A phenylalanine on a strand of the target, glycerophosphodiester phosphodiesterase from Acinetobacter, lies where two strands of a 76-residue minibinder meet it. Every structure and binding effect described here is computed, and none is measured.

Target sequence: MFSGRLQLIQLYDEQSARPADYVAKQISTTYGDMATAQGLKEVASYANGVGPWKVYVFKDASMTETTSFVKDAHQVGLKVHPYTFRPENNFLAESLKCSSKADERCESGSIKEIQLYFKAGVDGVFTDDPAIGRKAVQSYLNTTAP

Starting binder, our first working design: VRYLARYEDRVLRAYRVDDGEDDDDARLLAEFRVPAGATNVAVVYHFASLDGDPPPAGVRYDDPARGRQEAMIYDN

The predicted pose of the binder on its target:
């Protein structure tokens, strides 16, 4: 008997895209269709969580207003792990950048971005920088601890 | 505690090595076989979670029936 546990995550690409096998079978279902409350219920029958492209979580790039995606996933018992968080300025919203140097790492901006997603209710993130990920987790838990 | 991961013959295995032990004493946490017909297989490590320890390893692949998936092995 193994002491670890296995978690299966269904990844979600752009909302209008279809999984490749669905295209070949002429099935019209898109990732956006899979992201509806009913679509998430179906995914919950075979997966433990969902890994959406991070734009699924907020209504727009300001990251001030959430969609229903996280709430709907949680209603059916699915964890939510958006991807991909990257610390270089080029990948951060203008308000979060440390500088105009595209390739330069901006640790503080990346931590703030990840914290906004935690505040929106996500359970974890896929990040290219696990050390920044750990700092963001720790910082978030410290600010929400009793 | 340290973690090891191996991907061989389409099987991801993750191991735990307790403090003071060598890699030869690693204990298997779990294994996951990538489904037959899956493509674009890659081992992944970059994850941060609010729900406890991050997974020691994961494998990402394109499932022929359901598109891209990731299987992750946790130590608890």
């Amino acid at each position: 008997m193994f002491s670890g546990r296995l978690q299966l995550i269904q990844l979600y690409d752009e909302q209008s895209a279809r999984p490749a096998d669905y295209v070949a079978k002429q099935i019209s279902t898109t990732y956006g269709d899979m992201a509806t409350a009913q679509g998430l219920k179906e995914v919950a029958s075979y997966a433990n969580g969902v890994g959406p492209w991070k734009v699924y979580v907020f209504k727009d790039a300001s990251m001030t207003e959430t969609t229903s995606f996280v709430k709907d996933a949680h209603q059916v018992g699915l964890k939510v792990h958006p991807y991909t968080f990257r610390p270089e300025n080029n990948f951060l919203a203008e308000s979060l950048k440390c500088s105009s140097k595209a390739d330069e790492r901006c640790e503080s901006g990346s931590i703030k971005e990840i914290q906004l997603y935690f505040k929106a209710g996500v359970d974890g993130v896929f990040t290219d920088d696990p050390a920044i990920g750990r700092k963001a987790v720790q910082s978030y838990l410290n600010t929400t601890a009793p | 505690v340290r973690y090891l991961a191996r991907y061989e013959d389409r099987v991801l295995r993750a191991y735990r090595v307790d403090d003071g032990e060598d890699d030869d004493d690693a204990r298997l946490l779990a294994e996951f076989r990538v489904p037959a017909g899956a493509t674009n297989v890659a081992v992944v490590y970059h994850f941060a979670s609010l729900d406890g320890d991050p997974p020691p390893a994961g494998v990402r692949y394109d499932d022929p029936a359901r598109g891209r998936q990731e299987a992750m092995i946790y130590d608890n």

Residues belong to the binder unless marked as the target's.

Q: L28 on strand 3 grazes target F2 and S3, and I73 on strand 7 rests against target L6. Is L28→F + I73→V predicted to bind more strongly than the working design?

A: No, more weakly. V73 still meets target L6, but F28 finds no steady partner. A30 gains contact with target R5, while L29 loses its backbone hydrogen bond to target G4, suggesting disturbed strand pairing.

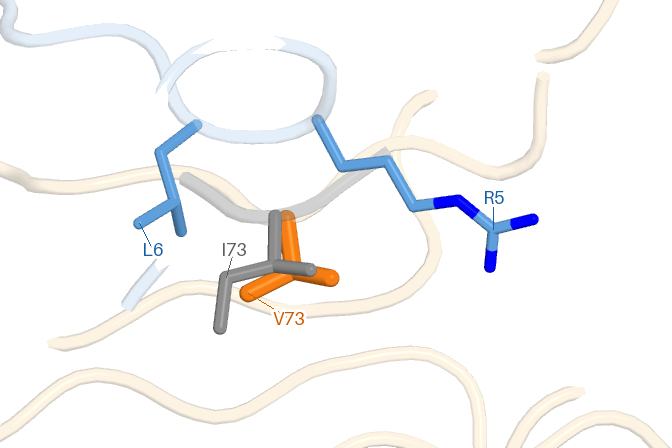
I73→V beside target R5 and L6, with the old side chain gray, the new one orange and target residues blue. Here and below, any dashes link polar atoms that lie close in one sampled model; the discussion ignores those that don't recur across predictions.

Q: Consider L28→A + N76→Y, where the terminal N76 hydrogen-bonds to target R5. Would you expect this variant to bind less well?

A: Yes, weaker binding is predicted. A28 touches target F2, and Y76 leans on target R5 without the hydrogen bond. The new packing may not repay that loss.

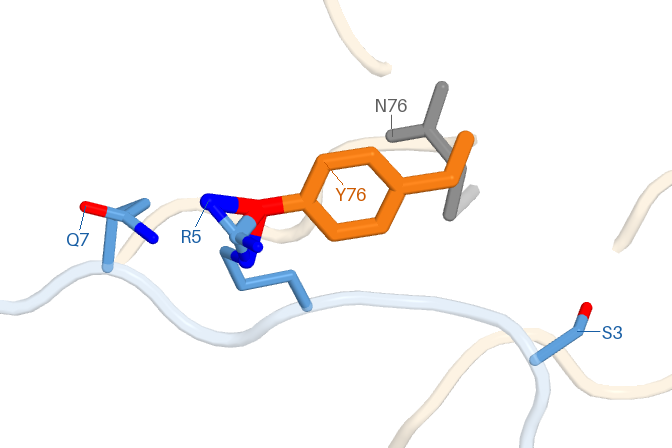
N76→Y with target S3, R5 and Q7.

Q: L29 pairs its backbone with target S3 and G4, while loop residue A65 brushes target D21 and Y22. Is predicted binding lower or higher after L29→N + A65→W?

A: Far lower, with no reliable placement on the target. Asparagine may suit the strand poorly, or tryptophan may crowd the loop.

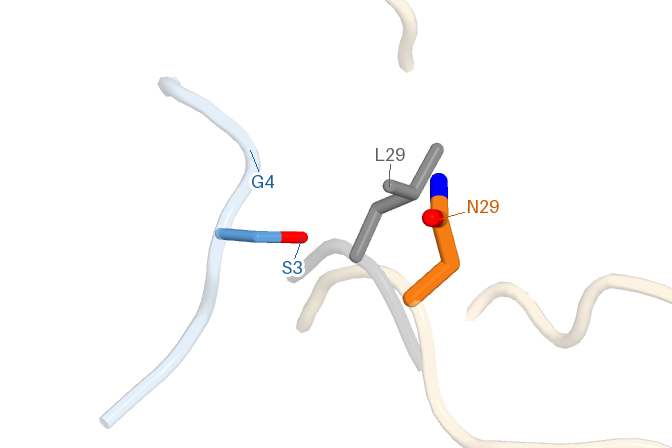
L29→N laid onto the earlier pose, near target S3 and G4.

Q: F47 on strand 5 nestles against target H81, G124, V125 and that central phenylalanine, F126. Q69 touches target L8 and hydrogen-bonds to target Q10. Does F47→N + Q69→V improve or worsen modelled binding?

A: Neither; it looks neutral, and we leave it. N47 hydrogen-bonds to target H81 and still touches F126, while V69 lies against target L8 and Q10. New polar contacts may offset lost packing.

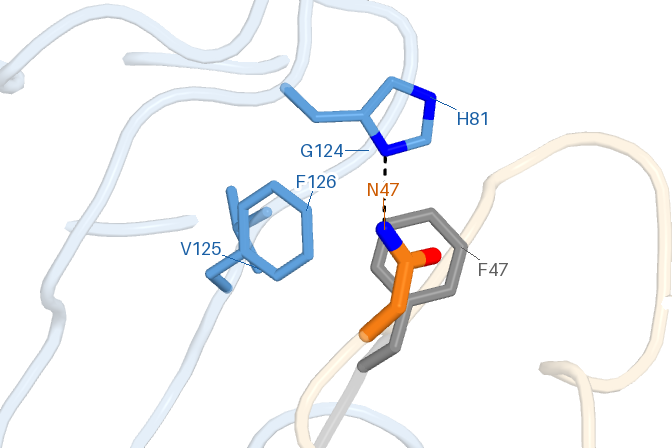
F47→N among target H81, G124, V125 and F126.

Q: A30 on strand 3 sits against target F2, and N76 bonds to target R5. Would A30→W + N76→I be worth keeping?

A: No, predicted binding declines sharply, and no dependable complex emerges. Tryptophan may be too bulky here, and isoleucine's side chain cannot hydrogen-bond.

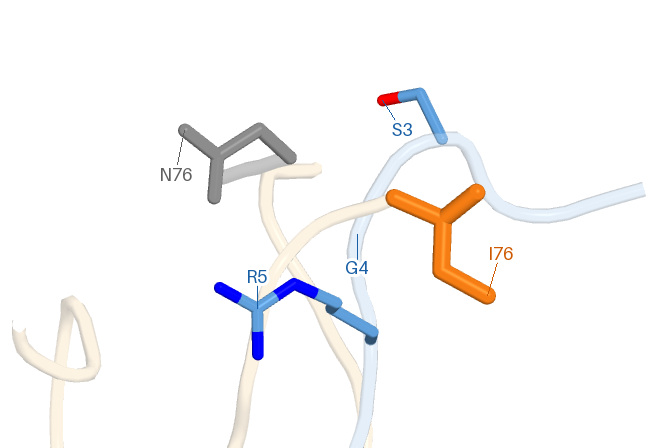
N76→I laid onto the earlier pose, beside target S3, G4 and R5.

Q: L29 pairs with target S3 and G4. On strand 7, R68 bonds through its backbone to target Q10 and L11, also resting on the latter. Does L29→I + R68→L represent a predicted improvement?

A: No, it is neither better nor worse, and is set aside. Those bonds survive, and L68 adds one to target Y31. Both positions plausibly work mainly through their backbones.

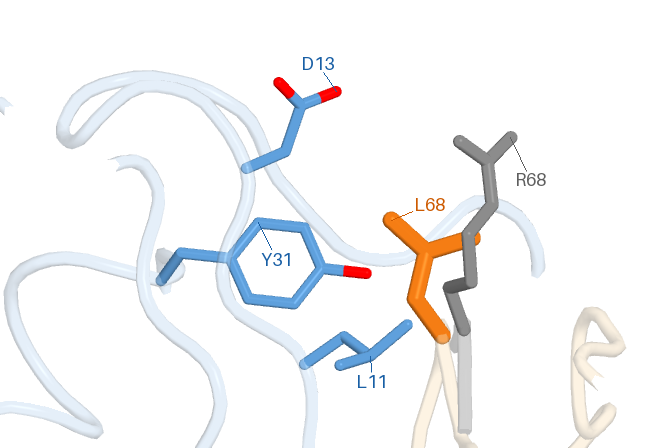
R68→L with target L11, D13 and Y31.

Q: Loop residue H46 pairs with target T127 and touches P130. R66 on strand 7 makes a backbone bond to target Q10 and lies against target Y46. Is H46→N + R66→W predicted to be a stronger binder?

A: No, a much weaker one, with no trustworthy pose. Either original side chain could supply important packing.

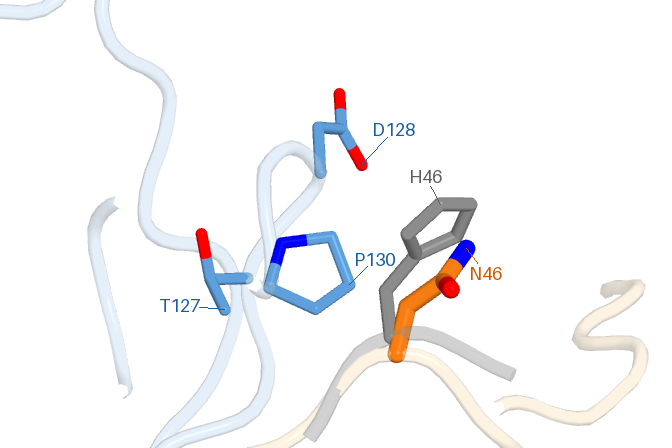
H46→N near target T127, D128 and P130.

Q: Loop residue P64 only skims target D21, while R66 meets target Q10 and Y46. Would you expect P64→A + R66→S to bind less well?

A: Yes, far weaker binding is expected, and the placement is uncertain. Losing proline may loosen the loop, and serine lacks arginine's reach.

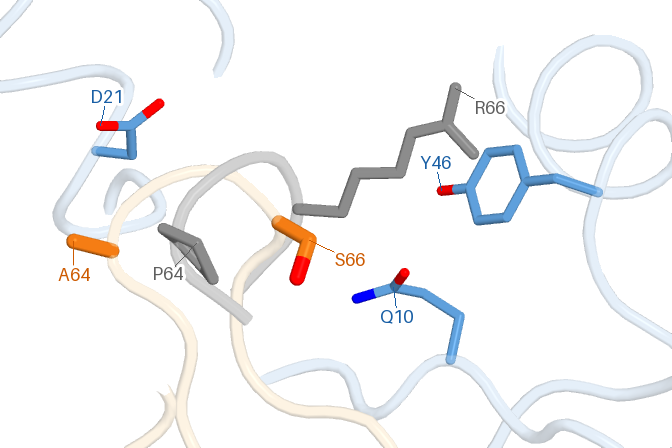
P64→A + R66→S laid onto the earlier pose, with target Q10, D21 and Y46.

Q: G67 lightly touches target Q10, P19 and Y31, and its neighbor R68 pairs with target L11. Is computed binding lower or higher after G67→Y + R68→E?

A: Much lower, without a convincing complex. Tyrosine may not fit where glycine sits, though the charge reversal could also matter.

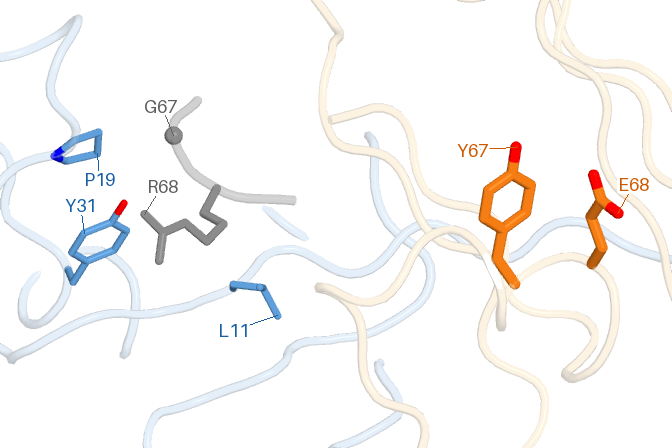
G67→Y + R68→E laid onto the earlier pose, with target L11, P19 and Y31.

Q: A65 brushes target D21 and Y22, and A71 on strand 7 brushes target Q7 and L8. Can you tell whether A65→Y + A71→Q improves or worsens modelled binding?

A: It worsens predicted binding. The binder docks differently, and neither new residue holds a steady contact. Perhaps the original arrangement lacks room for them.

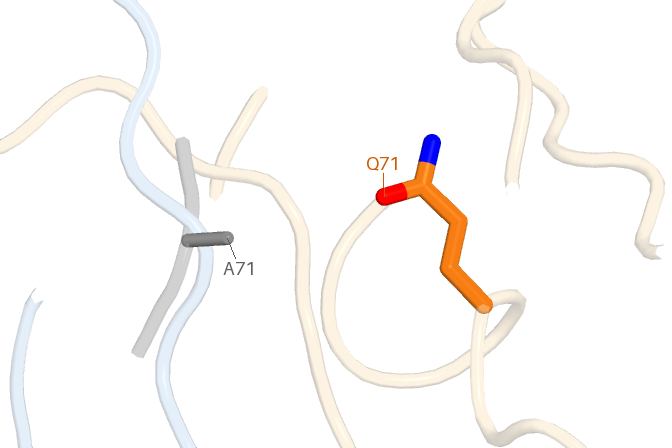
A71→Q, with the old binder laid onto the new pose.

Q: Loop residue L50 sits among target F118, V137, Y140 and L141, its backbone bonded to target D123. R66 rests on target Y46. Is L50→A + R66→L worth adopting?

A: No, modelled binding falls steeply, leaving no reliable pose. Alanine probably cannot cover that hydrophobic patch, but losing R66 may contribute too.

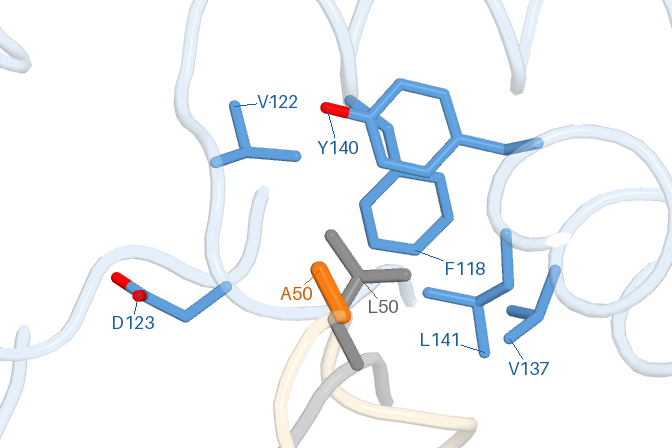
L50→A with target F118, D123, V137, Y140 and L141.

Q: A48 on strand 5 pairs with target V125 and touches G133. Y74 on strand 7 pairs with target R5 and lies across R5 and Q7. Is A48→L + Y74→E an improvement?

A: No, a large predicted regression, with no settled placement. Losing the aromatic ring is a plausible cause, although this variant cannot separate the two replacements.

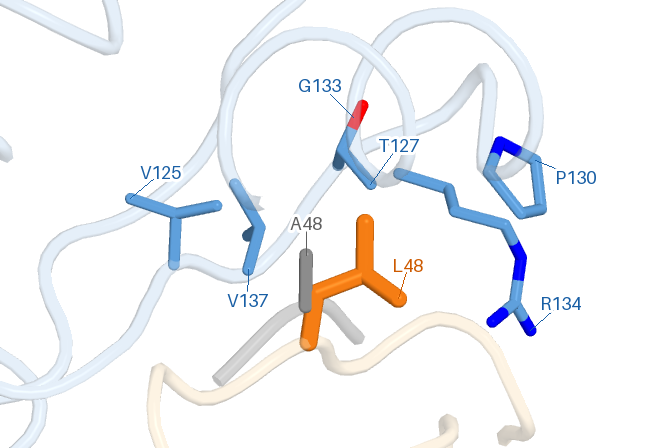
A48→L near target V125, T127, P130, G133 and R134.

Q: F47 contacts target H81 and G124 through F126, and N76 bonds to target R5. Is F47→L + N76→S predicted to be a stronger binder?

A: Yes, stronger, and it becomes the working design. L47 keeps the same partners, while S76 only grazes target G4 and R5. H46 now touches target F126, and L29 shifts its bonding to target R5. Leucine may fit more comfortably, though either replacement could be responsible.

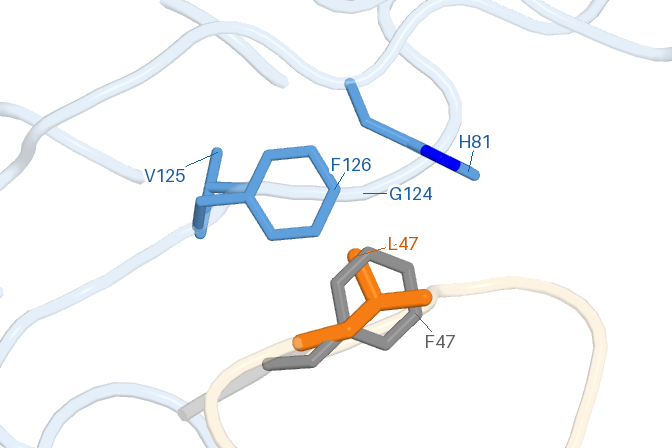
F47→L among target H81, G124, V125 and F126.

Q: L29 now bonds to and rests on target R5, while M72 on strand 7 pairs with target Q7 and touches I9. Is weaker binding expected from L29→S + M72→I?

A: Yes, much weaker binding is predicted. I72 keeps those contacts and reaches target F126, but S29 merely brushes target F2, and D75 also loses its bond to target R5. Releasing that arginine is the likely cost.

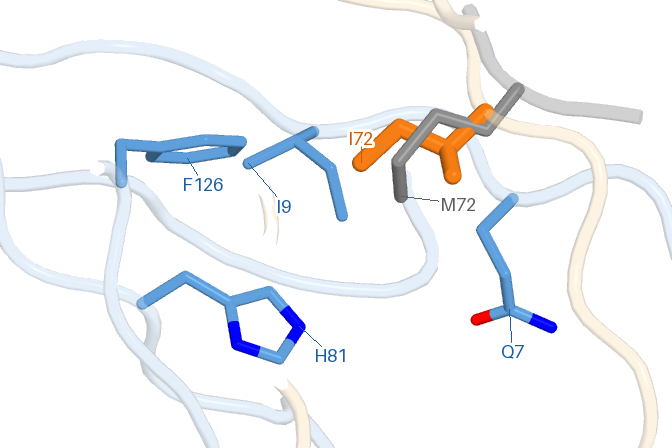
M72→I with target Q7, I9, H81 and F126.

Q: Neither A5 on strand 1 nor P54 in a loop steadily touches the target. Is predicted binding lower or higher after A5→P + P54→D?

A: Higher, so both carry forward. D54 forms a salt bridge with target R134, and L29 again pairs with target S3 and G4. The charge pairing is the likeliest reason, though P5, still without a contact, could act indirectly.

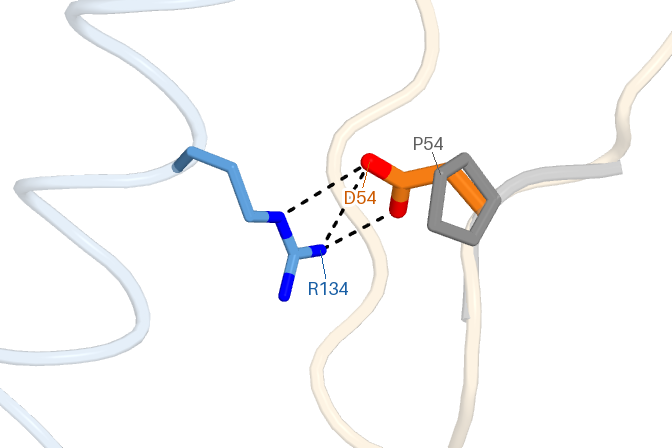
P54→D beside target R134.

Q: V1, at the chain's start, has no steady contact, and Y74 lies along target R5 and Q7. Does V1→Q + Y74→F improve or worsen modelled binding?

A: It improves predicted binding, and both join the working design. F74 keeps tyrosine's contacts, Q1 makes none, and I73 loses touch with target L6. The contacts do not explain the gain.

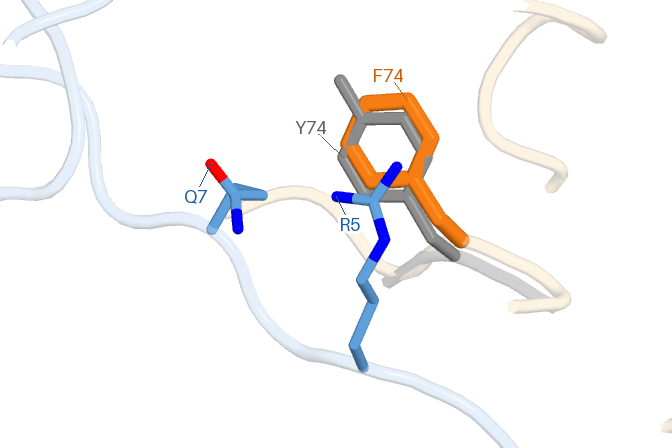
Y74→F with target R5 and Q7.

Q: L47 meets target H81 and G124 through F126, and the backbone of S76 now bonds to target R5. Would L47→V + S76→R be worth keeping?

A: No, computed binding declines. R76 preserves the backbone bond, but V47 reaches only target F126, which M72 no longer touches. Valine may be too short to pack like leucine, and it cannot hydrogen-bond as asparagine does.

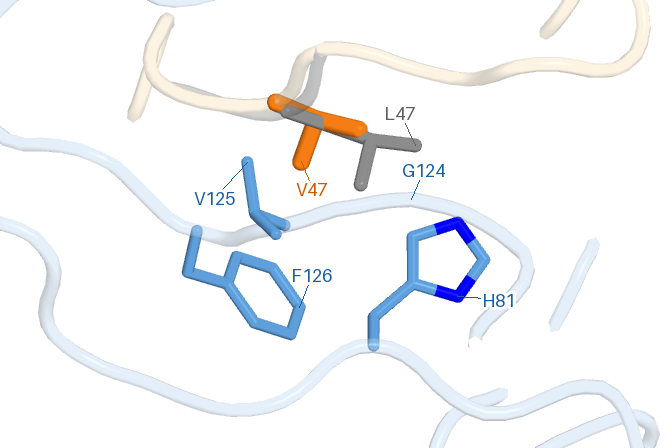
L47→V among target H81, G124, V125 and F126.

Q: A48 pairs with target V125 and touches G133, while M72 pairs with target Q7 and touches I9 and F126. Does A48→L + M72→H represent an improvement?

A: No, predicted binding is about the same, so the working design stands. L48 adds packing against target T127, P130 and R134, but H72 keeps only its backbone bond, and D51 loses its salt bridge to target K79. Gains and losses may cancel. Leucine's acceptability here points to Y74→E as the likelier culprit in the earlier pairing.

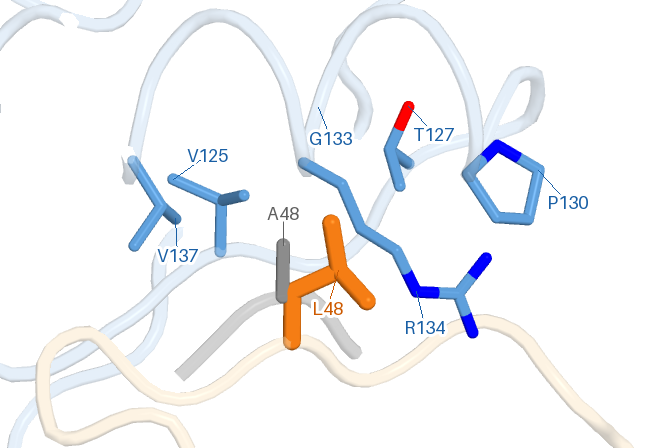
A48→L with target V125, T127, P130, G133 and R134.

The best design carries V1→Q + A5→P + F47→L + P54→D + Y74→F + N76→S and is predicted to bind far better than the start, in a confidently modelled complex.

Final sequence: QRYLPRYEDRVLRAYRVDDGEDDDDARLLAEFRVPAGATNVAVVYHLASLDGDDPPAGVRYDDPARGRQEAMIFDS

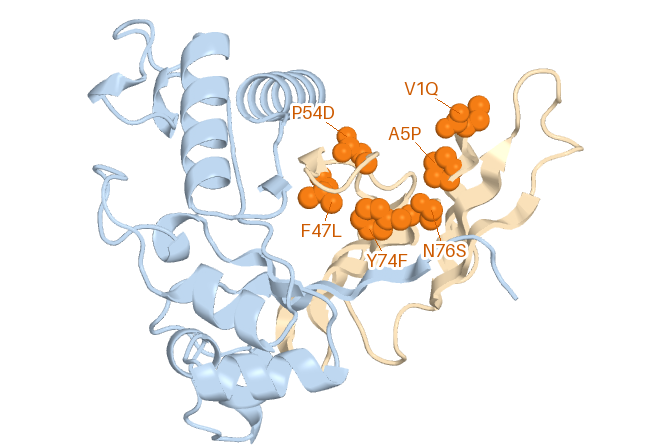
The final complex, with the target pale blue, the binder pale orange and side chains that differ from the start as orange spheres.

What does this target want? The predictions favor backbone pairing along three stretches: binder 29 with target S3 and G4, binder 68 to 74 with target L11 back to R5, and binder 46 to 50 with target T127 back to D123.

On that frame, they favor leucine at 47 and methionine at 72 around target F126, leucine at 50 in the hydrophobic patch, and phenylalanine at 74 across target R5 and Q7. They also favor arginine at 66 against target Y46, and aspartates at 51 and 54 facing target K79 and R134.

They disfavor small polar residues at 29, valine at 47, alanine at 50, glutamate at 74, and added bulk at 30, 65, 67 or 71. Because the replacements come in pairs, each preference for a single position remains an inference.